Side-chain requirements of a minibinder against an IraD/Gp25-like domain-containing protein

The target is an IraD/Gp25-like domain-containing protein, or possibly one domain of it: MDDLKDLMDSNTFLGRGWNFPPTLTEDGVEMVTYEQDIEQSLHVLFSTSPGERVNRYEYGCPLRRYAFEPITAETTIRMRNDITRAVTLFEPRILLEEVSFEERVDEGLLLIRLTYTVIRTNNRNNMVYPFYLNEGTNV

The starting design is a minibinder of 68 residues: NNDEELEEEFERLFERFLEAKQKVKELFKRRKEGGDDDEESQEELDRLADEMERLHAERMEVILRMRQ

This is the structural model for those sequences.
Amino acid sequence: MDDLKDLMDSNTFLGRGWNFPPTLTEDGVEMVTYEQDIEQSLHVLFSTSPGERVNRYEYGCPLRRYAFEPITAETTIRMRNDITRAVTLFEPRILLEEVSFEERVDEGLLLIRLTYTVIRTNNRNNMVYPFYLNEGTNV
Amino acid sequence: NNDEELEEEFERLFERFLEAKQKVKELFKRRKEGGDDDEESQEELDRLADEMERLHAERMEVILRMRQ
Repeated sequence: MDDLKDLMDSNTFLGRGWNFPPTLTEDGVEMVTYEQDIEQSLHVLFSTSPGERVNRYEYGCPLRRYAFEPITAETTIRMRNDITRAVTLFEPRILLEEVSFEERVDEGLLLIRLTYTVIRTNNRNNMVYPFYLNEGTNV
Repeated sequence: NNDEELEEEFERLFERFLEAKQKVKELFKRRKEGGDDDEESQEELDRLADEMERLHAERMEVILRMRQ
């Protein structure tokens, strides 16, 4: 009767986890681990700065330098390119469809939204990565 | 020298990876236009995904060797 209320409460908790509600298998949760693993992989990728010294193929996504830059159309184009390259190099299980940006100026925050297709399942997913900006010293 | 050979190997593997990815995109386009979700189409998708993941694993091994 009121499974809808439980679902509604779950949907407000974590957007990512409830696009794919848990389903039971013989072990109880295997159906959601693939998409969750991809999302965790993307989160690690975006939070890891590459070592820039020796070669151009080091793991990571070079977002840290943007924390000190104003968010402009030019900046978002460069960020989109860096994200697209990193995903292409290091997350082979998806096709990245769209990268968009929502600035939360009063919080010093840039929300990076990804829309992607999981290749094996042909499922369309999305993810939000919160990127914290340093706005310089406002003394 | 080994660094030059490893970089060439990485780029060959990456080129093959991009070719497989393009085939996946074309397969998705055919499914959308034809409404075609048959078993043969899914088997092709699975083969391409396996190839992309294998090529990725090989590229990661090359990166690890470059760090040595």

The binder lays two helices across the site. At one end lie target Arg56 and Tyr57, in the middle a largely nonpolar patch of target Thr88, Leu89, Phe90 and Pro92, and toward the other end target Leu95 and Ile119, with the positively charged Arg93 and Arg120. All structures and outcomes described here come from computation, not from experiment. Each mutant is made from and compared with the reference, the best design so far, which is initially the starting design.

F14H+D50V+E53R ranks far worse than the reference. No reliable complex is predicted, so only the old contacts offer clues. Binder Phe14 rests on target Thr88 and Leu89, while binder Asp50 and Glu53 form salt bridges with target Arg120. Removing one negative charge and reversing the other probably disfavors that arginine, but the more polar histidine may also contribute.

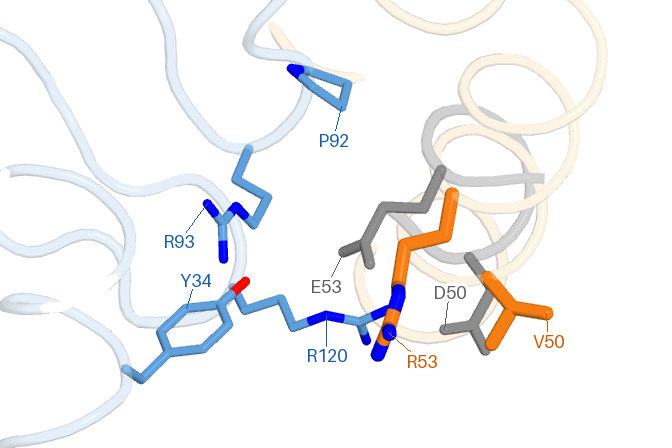
E53R and D50V overlaid on the reference pose near target Arg93 and Arg120, with old side chains gray, new ones orange and target residues blue. The close-ups each come from a single predicted structure, whose polar contacts are dashed; a bond that most other predictions lack is treated as absent in the text.

E7S+F14P+R31K is predicted to weaken binding. The binder shifts, and its Pro14 meets target Tyr57 instead of Thr88 and Leu89. Binder Lys21 gains hydrogen bonds to the target backbone, but binder Met60 leaves target Phe90. Proline lacks the aromatic surface and tends to disrupt helices, making it the likeliest cause, since the other mutations remove only marginal contacts.

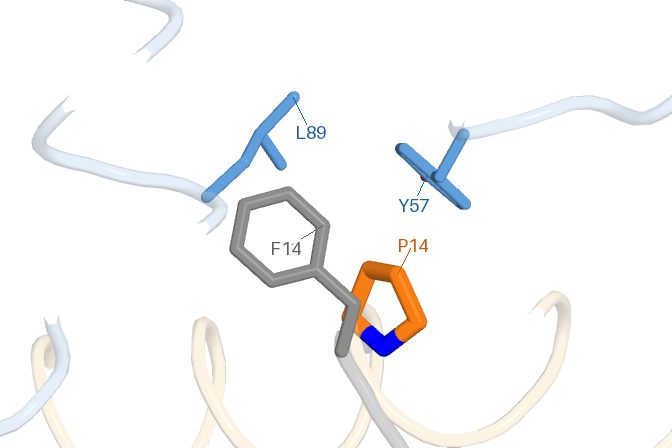
F14P beside target Tyr57 and Leu89, with the old binder overlaid on the new pose.

D46N is computed to be favorable and becomes the reference. Binder residue 46, in the second helix, only grazes target Arg120 as either aspartate or asparagine. The mutation removes a negative charge at nearly constant size, but the contacts do not explain the gain.

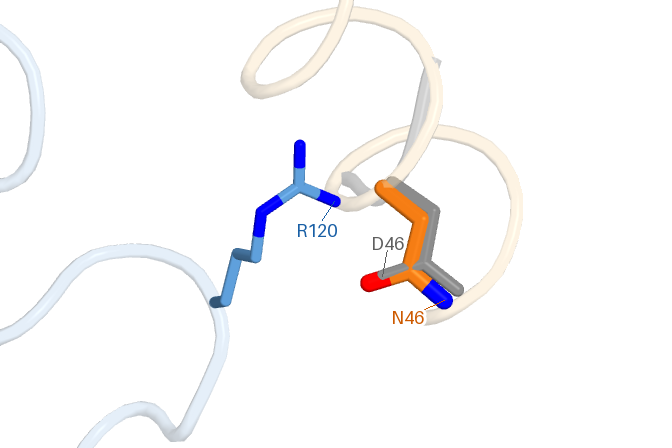
D46N beside target Arg120.

M60F is predicted to be strongly deleterious. Binder Met60 lies against target Phe90, whereas the new phenylalanine holds no persistent contact with the target. A flexible methionine can presumably follow a surface that a rigid ring cannot, even though both are hydrophobic.

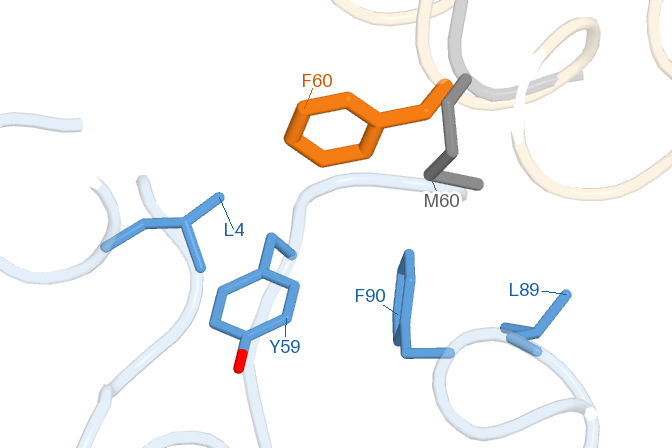
M60F with target Leu4, Tyr59, Leu89 and Phe90.

With K25A, predicted binding is reduced. Binder Lys25 leans on target Leu95, which alanine scarcely reaches. Lysine carries a long hydrocarbon stretch beneath its charge, and the loss of this nonpolar surface probably accounts for the result.

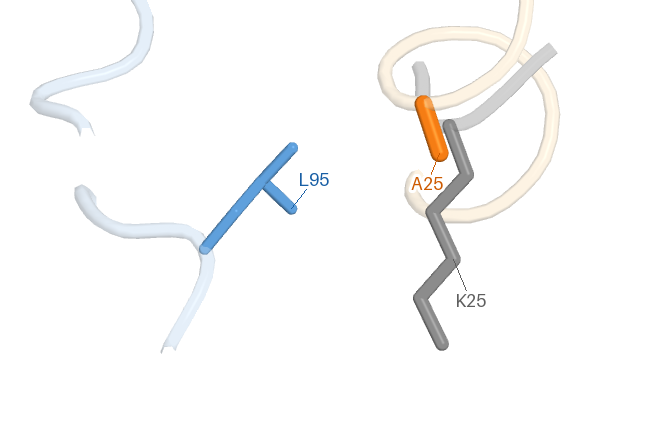
K25A beside target Leu95.

F17I ranks far worse. The ring of binder Phe17 covers target Pro92, while isoleucine makes no lasting contact. Binder Lys21 now reaches target Pro92 and the Ile94 backbone, and binder Arg59 settles on target Leu89, without making up the loss. Aromatic faces stack well on proline, an arrangement that a branched aliphatic chain apparently cannot replace.

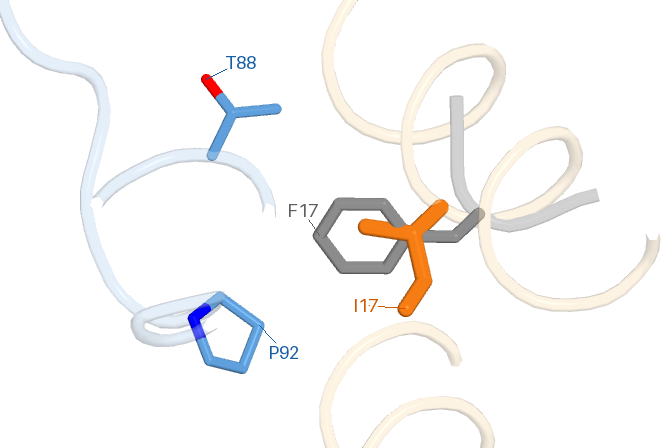
F17I with target Thr88 and Pro92.

V24A+R31K+D50R is computed to be highly unfavorable, and the binder cannot be placed with confidence. Alanine shortens binder Val24, which touches target Ile119 in the reference, and arginine replaces binder Asp50, a salt-bridge partner of target Arg120. Charge repulsion and lost packing are both plausible causes, but they cannot be separated here.

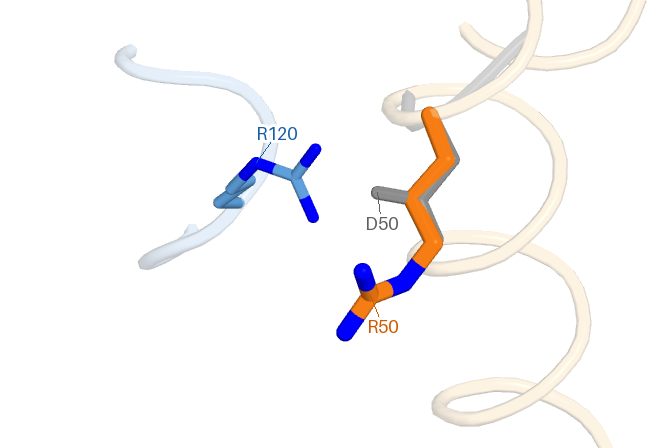
D50R overlaid on the reference pose beside target Arg120.

I63M is predicted to strengthen binding and joins D46N in the reference. Binder Ile63 contacts target Tyr57, and methionine keeps that contact while extending to target Glu58 and Phe90. The longer, unbranched chain seems better able to span the space between the two aromatic residues.

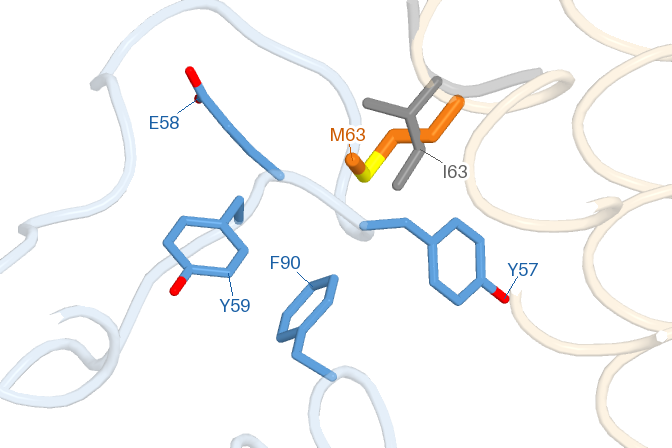
I63M with target Tyr57, Glu58, Tyr59 and Phe90.

For F14A+Q42M+D50F, predicted binding is greatly reduced. The pose moves, binder Ala14 meets target Tyr57 in place of Thr88 and Leu89, and binder Phe50 merely brushes target Arg120 where aspartate forms a salt bridge. Binder Met42 has no stable partner. Contacts are both gained and lost elsewhere, suggesting that the binder resettles poorly when deprived of an aromatic anchor and a charge pair together.

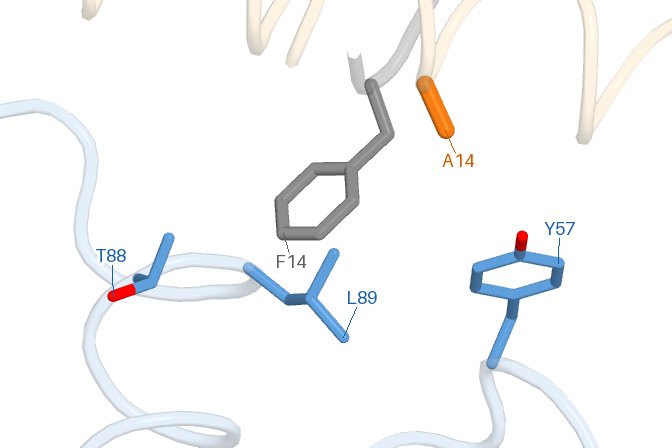
F14A with target Tyr57, Thr88 and Leu89.

A49W ranks far worse and yields no trustworthy model of the complex. Binder Ala49 sits directly against target Arg120, close to the binder carboxylates that pair with it. There is probably no room for an indole ring where a methyl group already touches the target.

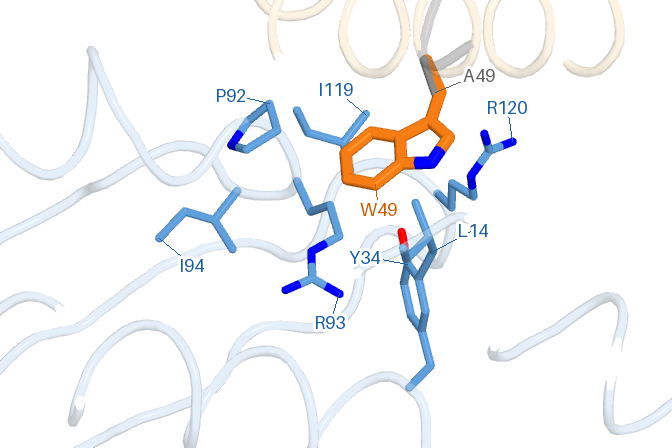
A49W overlaid on the reference pose among target Tyr34, Arg93, Ile119 and Arg120.

F10I+E11R+L18A is predicted to be deleterious. Binder Ile10 retains target Tyr57 but loses Leu89, and binder Arg11 lacks the salt bridge to target Arg56 and the hydrogen bond to Tyr57 made by glutamate. Binder Ala18 gives up a faint contact with target Thr88, from which binder Phe14 also withdraws. Poorer packing and like charges may each play a part.

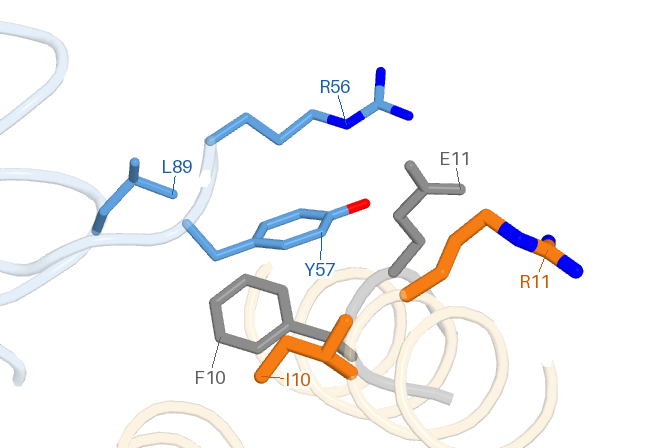
F10I and E11R with target Arg56, Tyr57 and Leu89.

F14Y is computed to be unfavorable. Binder Tyr14 lies on target Thr88 and Leu89 just as phenylalanine does, so the contacts give no explanation. One possibility is that the added hydroxyl is costly to accommodate in this mostly nonpolar setting.

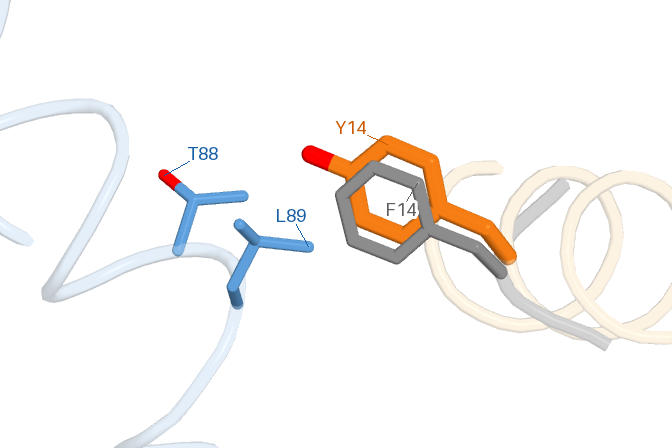
F14Y with target Thr88 and Leu89.

E11Y+F17N+E53K is predicted to weaken binding severely, and the position of the binder becomes uncertain. The mutant lacks the glutamate that pairs with target Arg56 and the ring that covers target Pro92, and it offers target Arg120 a lysine in place of a carboxylate. The loss of binder Phe17 could be enough, judging from F17I, but the share of each mutation is unknown.

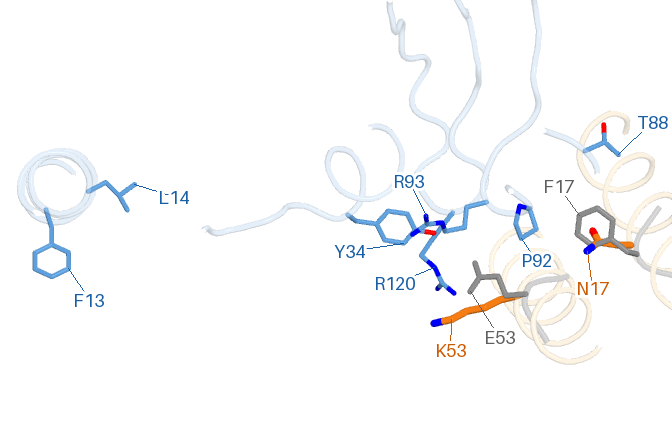
E53K and F17N with target Thr88, Pro92, Arg93 and Arg120.

F10L ranks worse. Binder Phe10 spans target Tyr57 and Leu89, but leucine reaches only Tyr57. Isoleucine shows the same loss in the earlier combination, which suggests that this position needs the reach of the ring as well as its hydrophobicity.

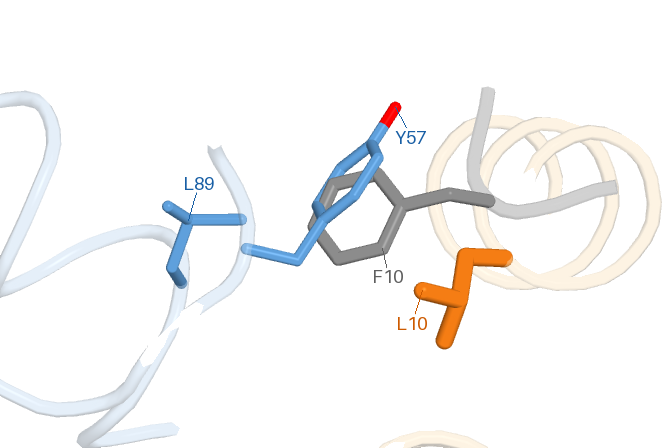
F10L with target Tyr57 and Leu89.

With V24Q+D50E+M66S, predicted binding is sharply reduced, and no dependable pose emerges. Glutamine brings a larger, polar group to the place where binder Val24 meets target Ile119. Glutamate preserves the charge of binder Asp50, although its extra length may misalign the salt bridge to target Arg120. Binder Met66 only skims target Asn55 and Tyr57 in the reference, but none of the three mutations can be singled out.

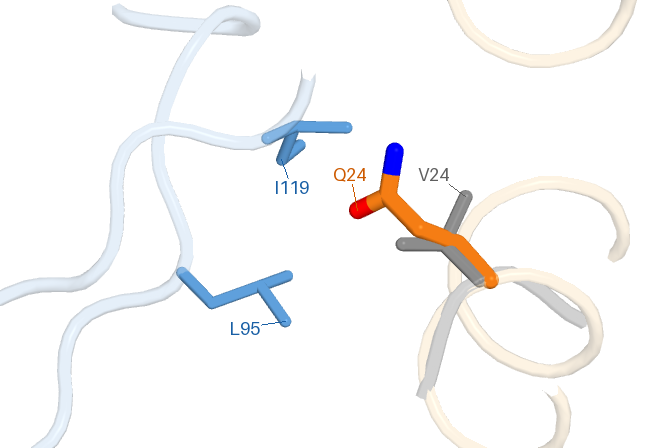
V24Q overlaid on the reference pose near target Leu95 and Ile119.

E7Q+K21R+R59Y is predicted to be beneficial, and all three mutations enter the reference. Binder Arg21 keeps the contact of lysine with target Leu95 and adds Thr88. Binder Tyr59 preserves the hydrogen bond of arginine to the target Leu89 backbone and also rests against that residue. Binder Gln7 gives up a marginal contact with target Arg56, and binder Glu11 loses its hydrogen bond to target Tyr57. Broader coverage of the central patch may explain the gain, although it can be credited only to the combination.

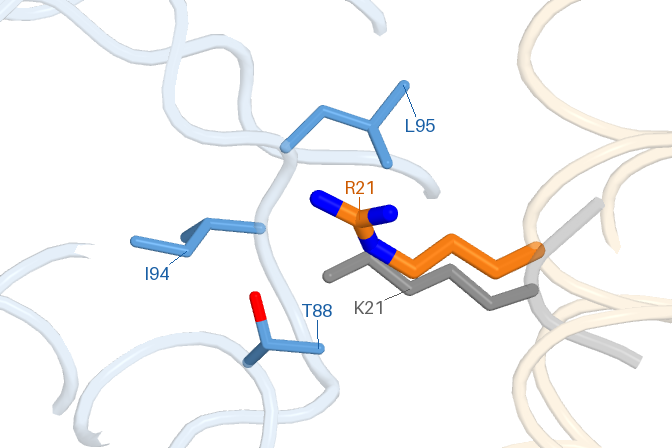
K21R with target Thr88, Ile94 and Leu95.

F28V+R31L+G35A leaves predicted binding essentially unchanged and is not retained. Binder Phe28 touches target Leu95, Thr117, Ile119 and Asn122, of which valine keeps only Leu95. Binder residue 31 still grazes target Asn122, and loop residue 35 remains without a partner. Binder Lys32, however, gains a salt bridge to target Glu97 and a hydrogen bond to Thr117, which may offset the lost packing.

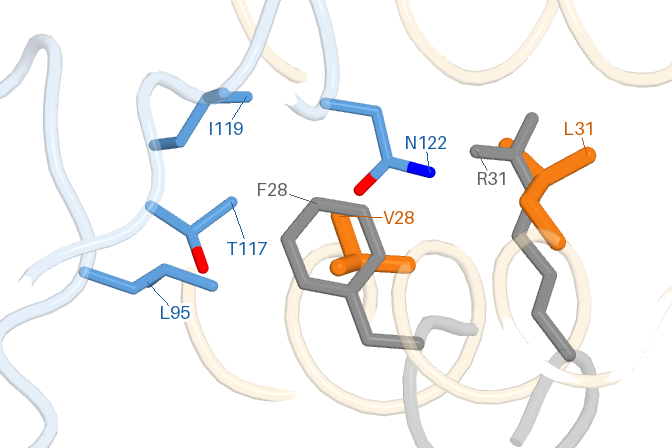
F28V and R31L with target Leu95, Thr117, Ile119 and Asn122.

E11D+R31L+M66I ranks about level with the reference, which stays in place. Binder residue 11 has no lasting target contact in either design, and residue 31 remains at the fringe near target Asn122. The backbone hydrogen bond from binder Met66 to target Arg56 gives way to a slight contact between isoleucine and target Tyr57. These peripheral positions appear to tolerate some variation.

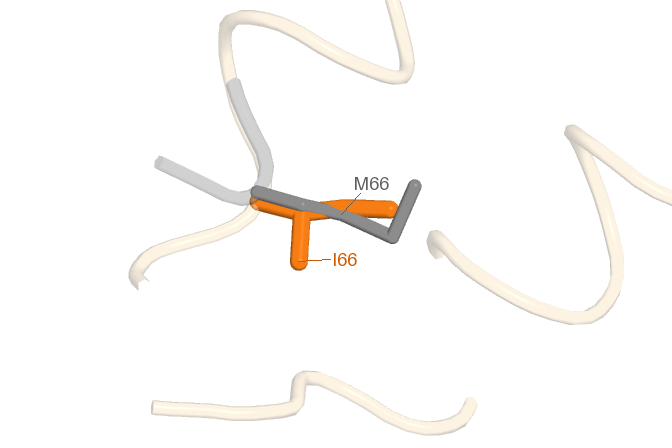
M66I with the old binder overlaid on the new pose and no target residue near enough to be shown.

E11D alone is predicted to be neutral and is not carried forward. Binder Asp11 here forms a salt bridge with target Arg56 and a hydrogen bond to Tyr57, neither of which glutamate maintains in the reference. Polar contacts at the rim compete with water, which may be why restoring them brings no clear advantage.

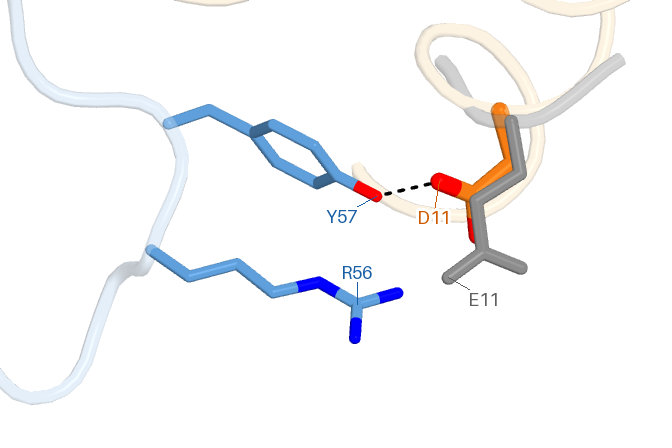
E11D with target Arg56 and Tyr57.

The best design overall is E7Q+K21R+D46N+R59Y+I63M, which ranks far better than the starting design and has a confidently predicted interface: NNDEELQEEFERLFERFLEARQKVKELFKRRKEGGDDDEESQEELNRLADEMERLHAEYMEVMLRMRQ

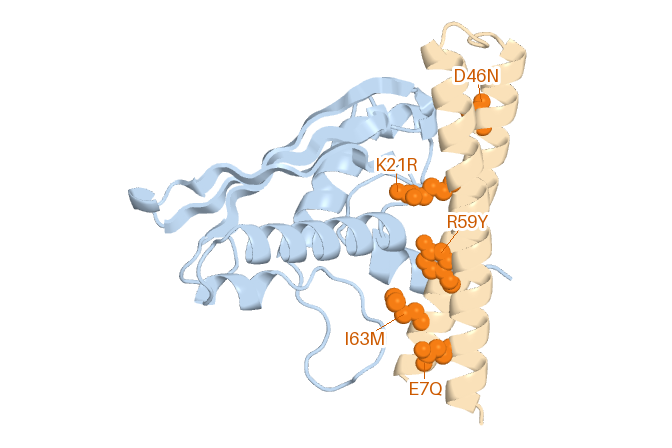
The final complex, with the target pale blue, the binder pale orange and the side chains that differ from the start shown as orange spheres.

Taken together, the predictions favor a binder that covers the nonpolar center of the site with closely fitting side chains. On the first helix, they prefer phenylalanine at position 10 against target Tyr57 and Leu89, at 14 against Thr88 and Leu89, and at 17 over Pro92. Long side chains at binder positions 21 and 25 reach target Leu95, and binder Val24 meets target Ile119. On the second helix, flexible methionines at 60 and 63 suit target Phe90, while binder Tyr59, favored in combination with Gln7 and Arg21, offers target Leu89 both packing and a hydrogen bond.

Around target Arg120, the favored binder has a small residue at 49, asparagine at 46 and carboxylates at 50 and 53, although the evidence for these charges, as for Val24, comes only from combined mutations. The predictions argue against aliphatic replacements at binder positions 10 and 17, even an added hydroxyl at 14, truncation at 25, bulky rings at 49 or 60, and probably positive charge facing target Arg120. They appear more tolerant at the edges of the interface, where an additional contact does not by itself make a better design.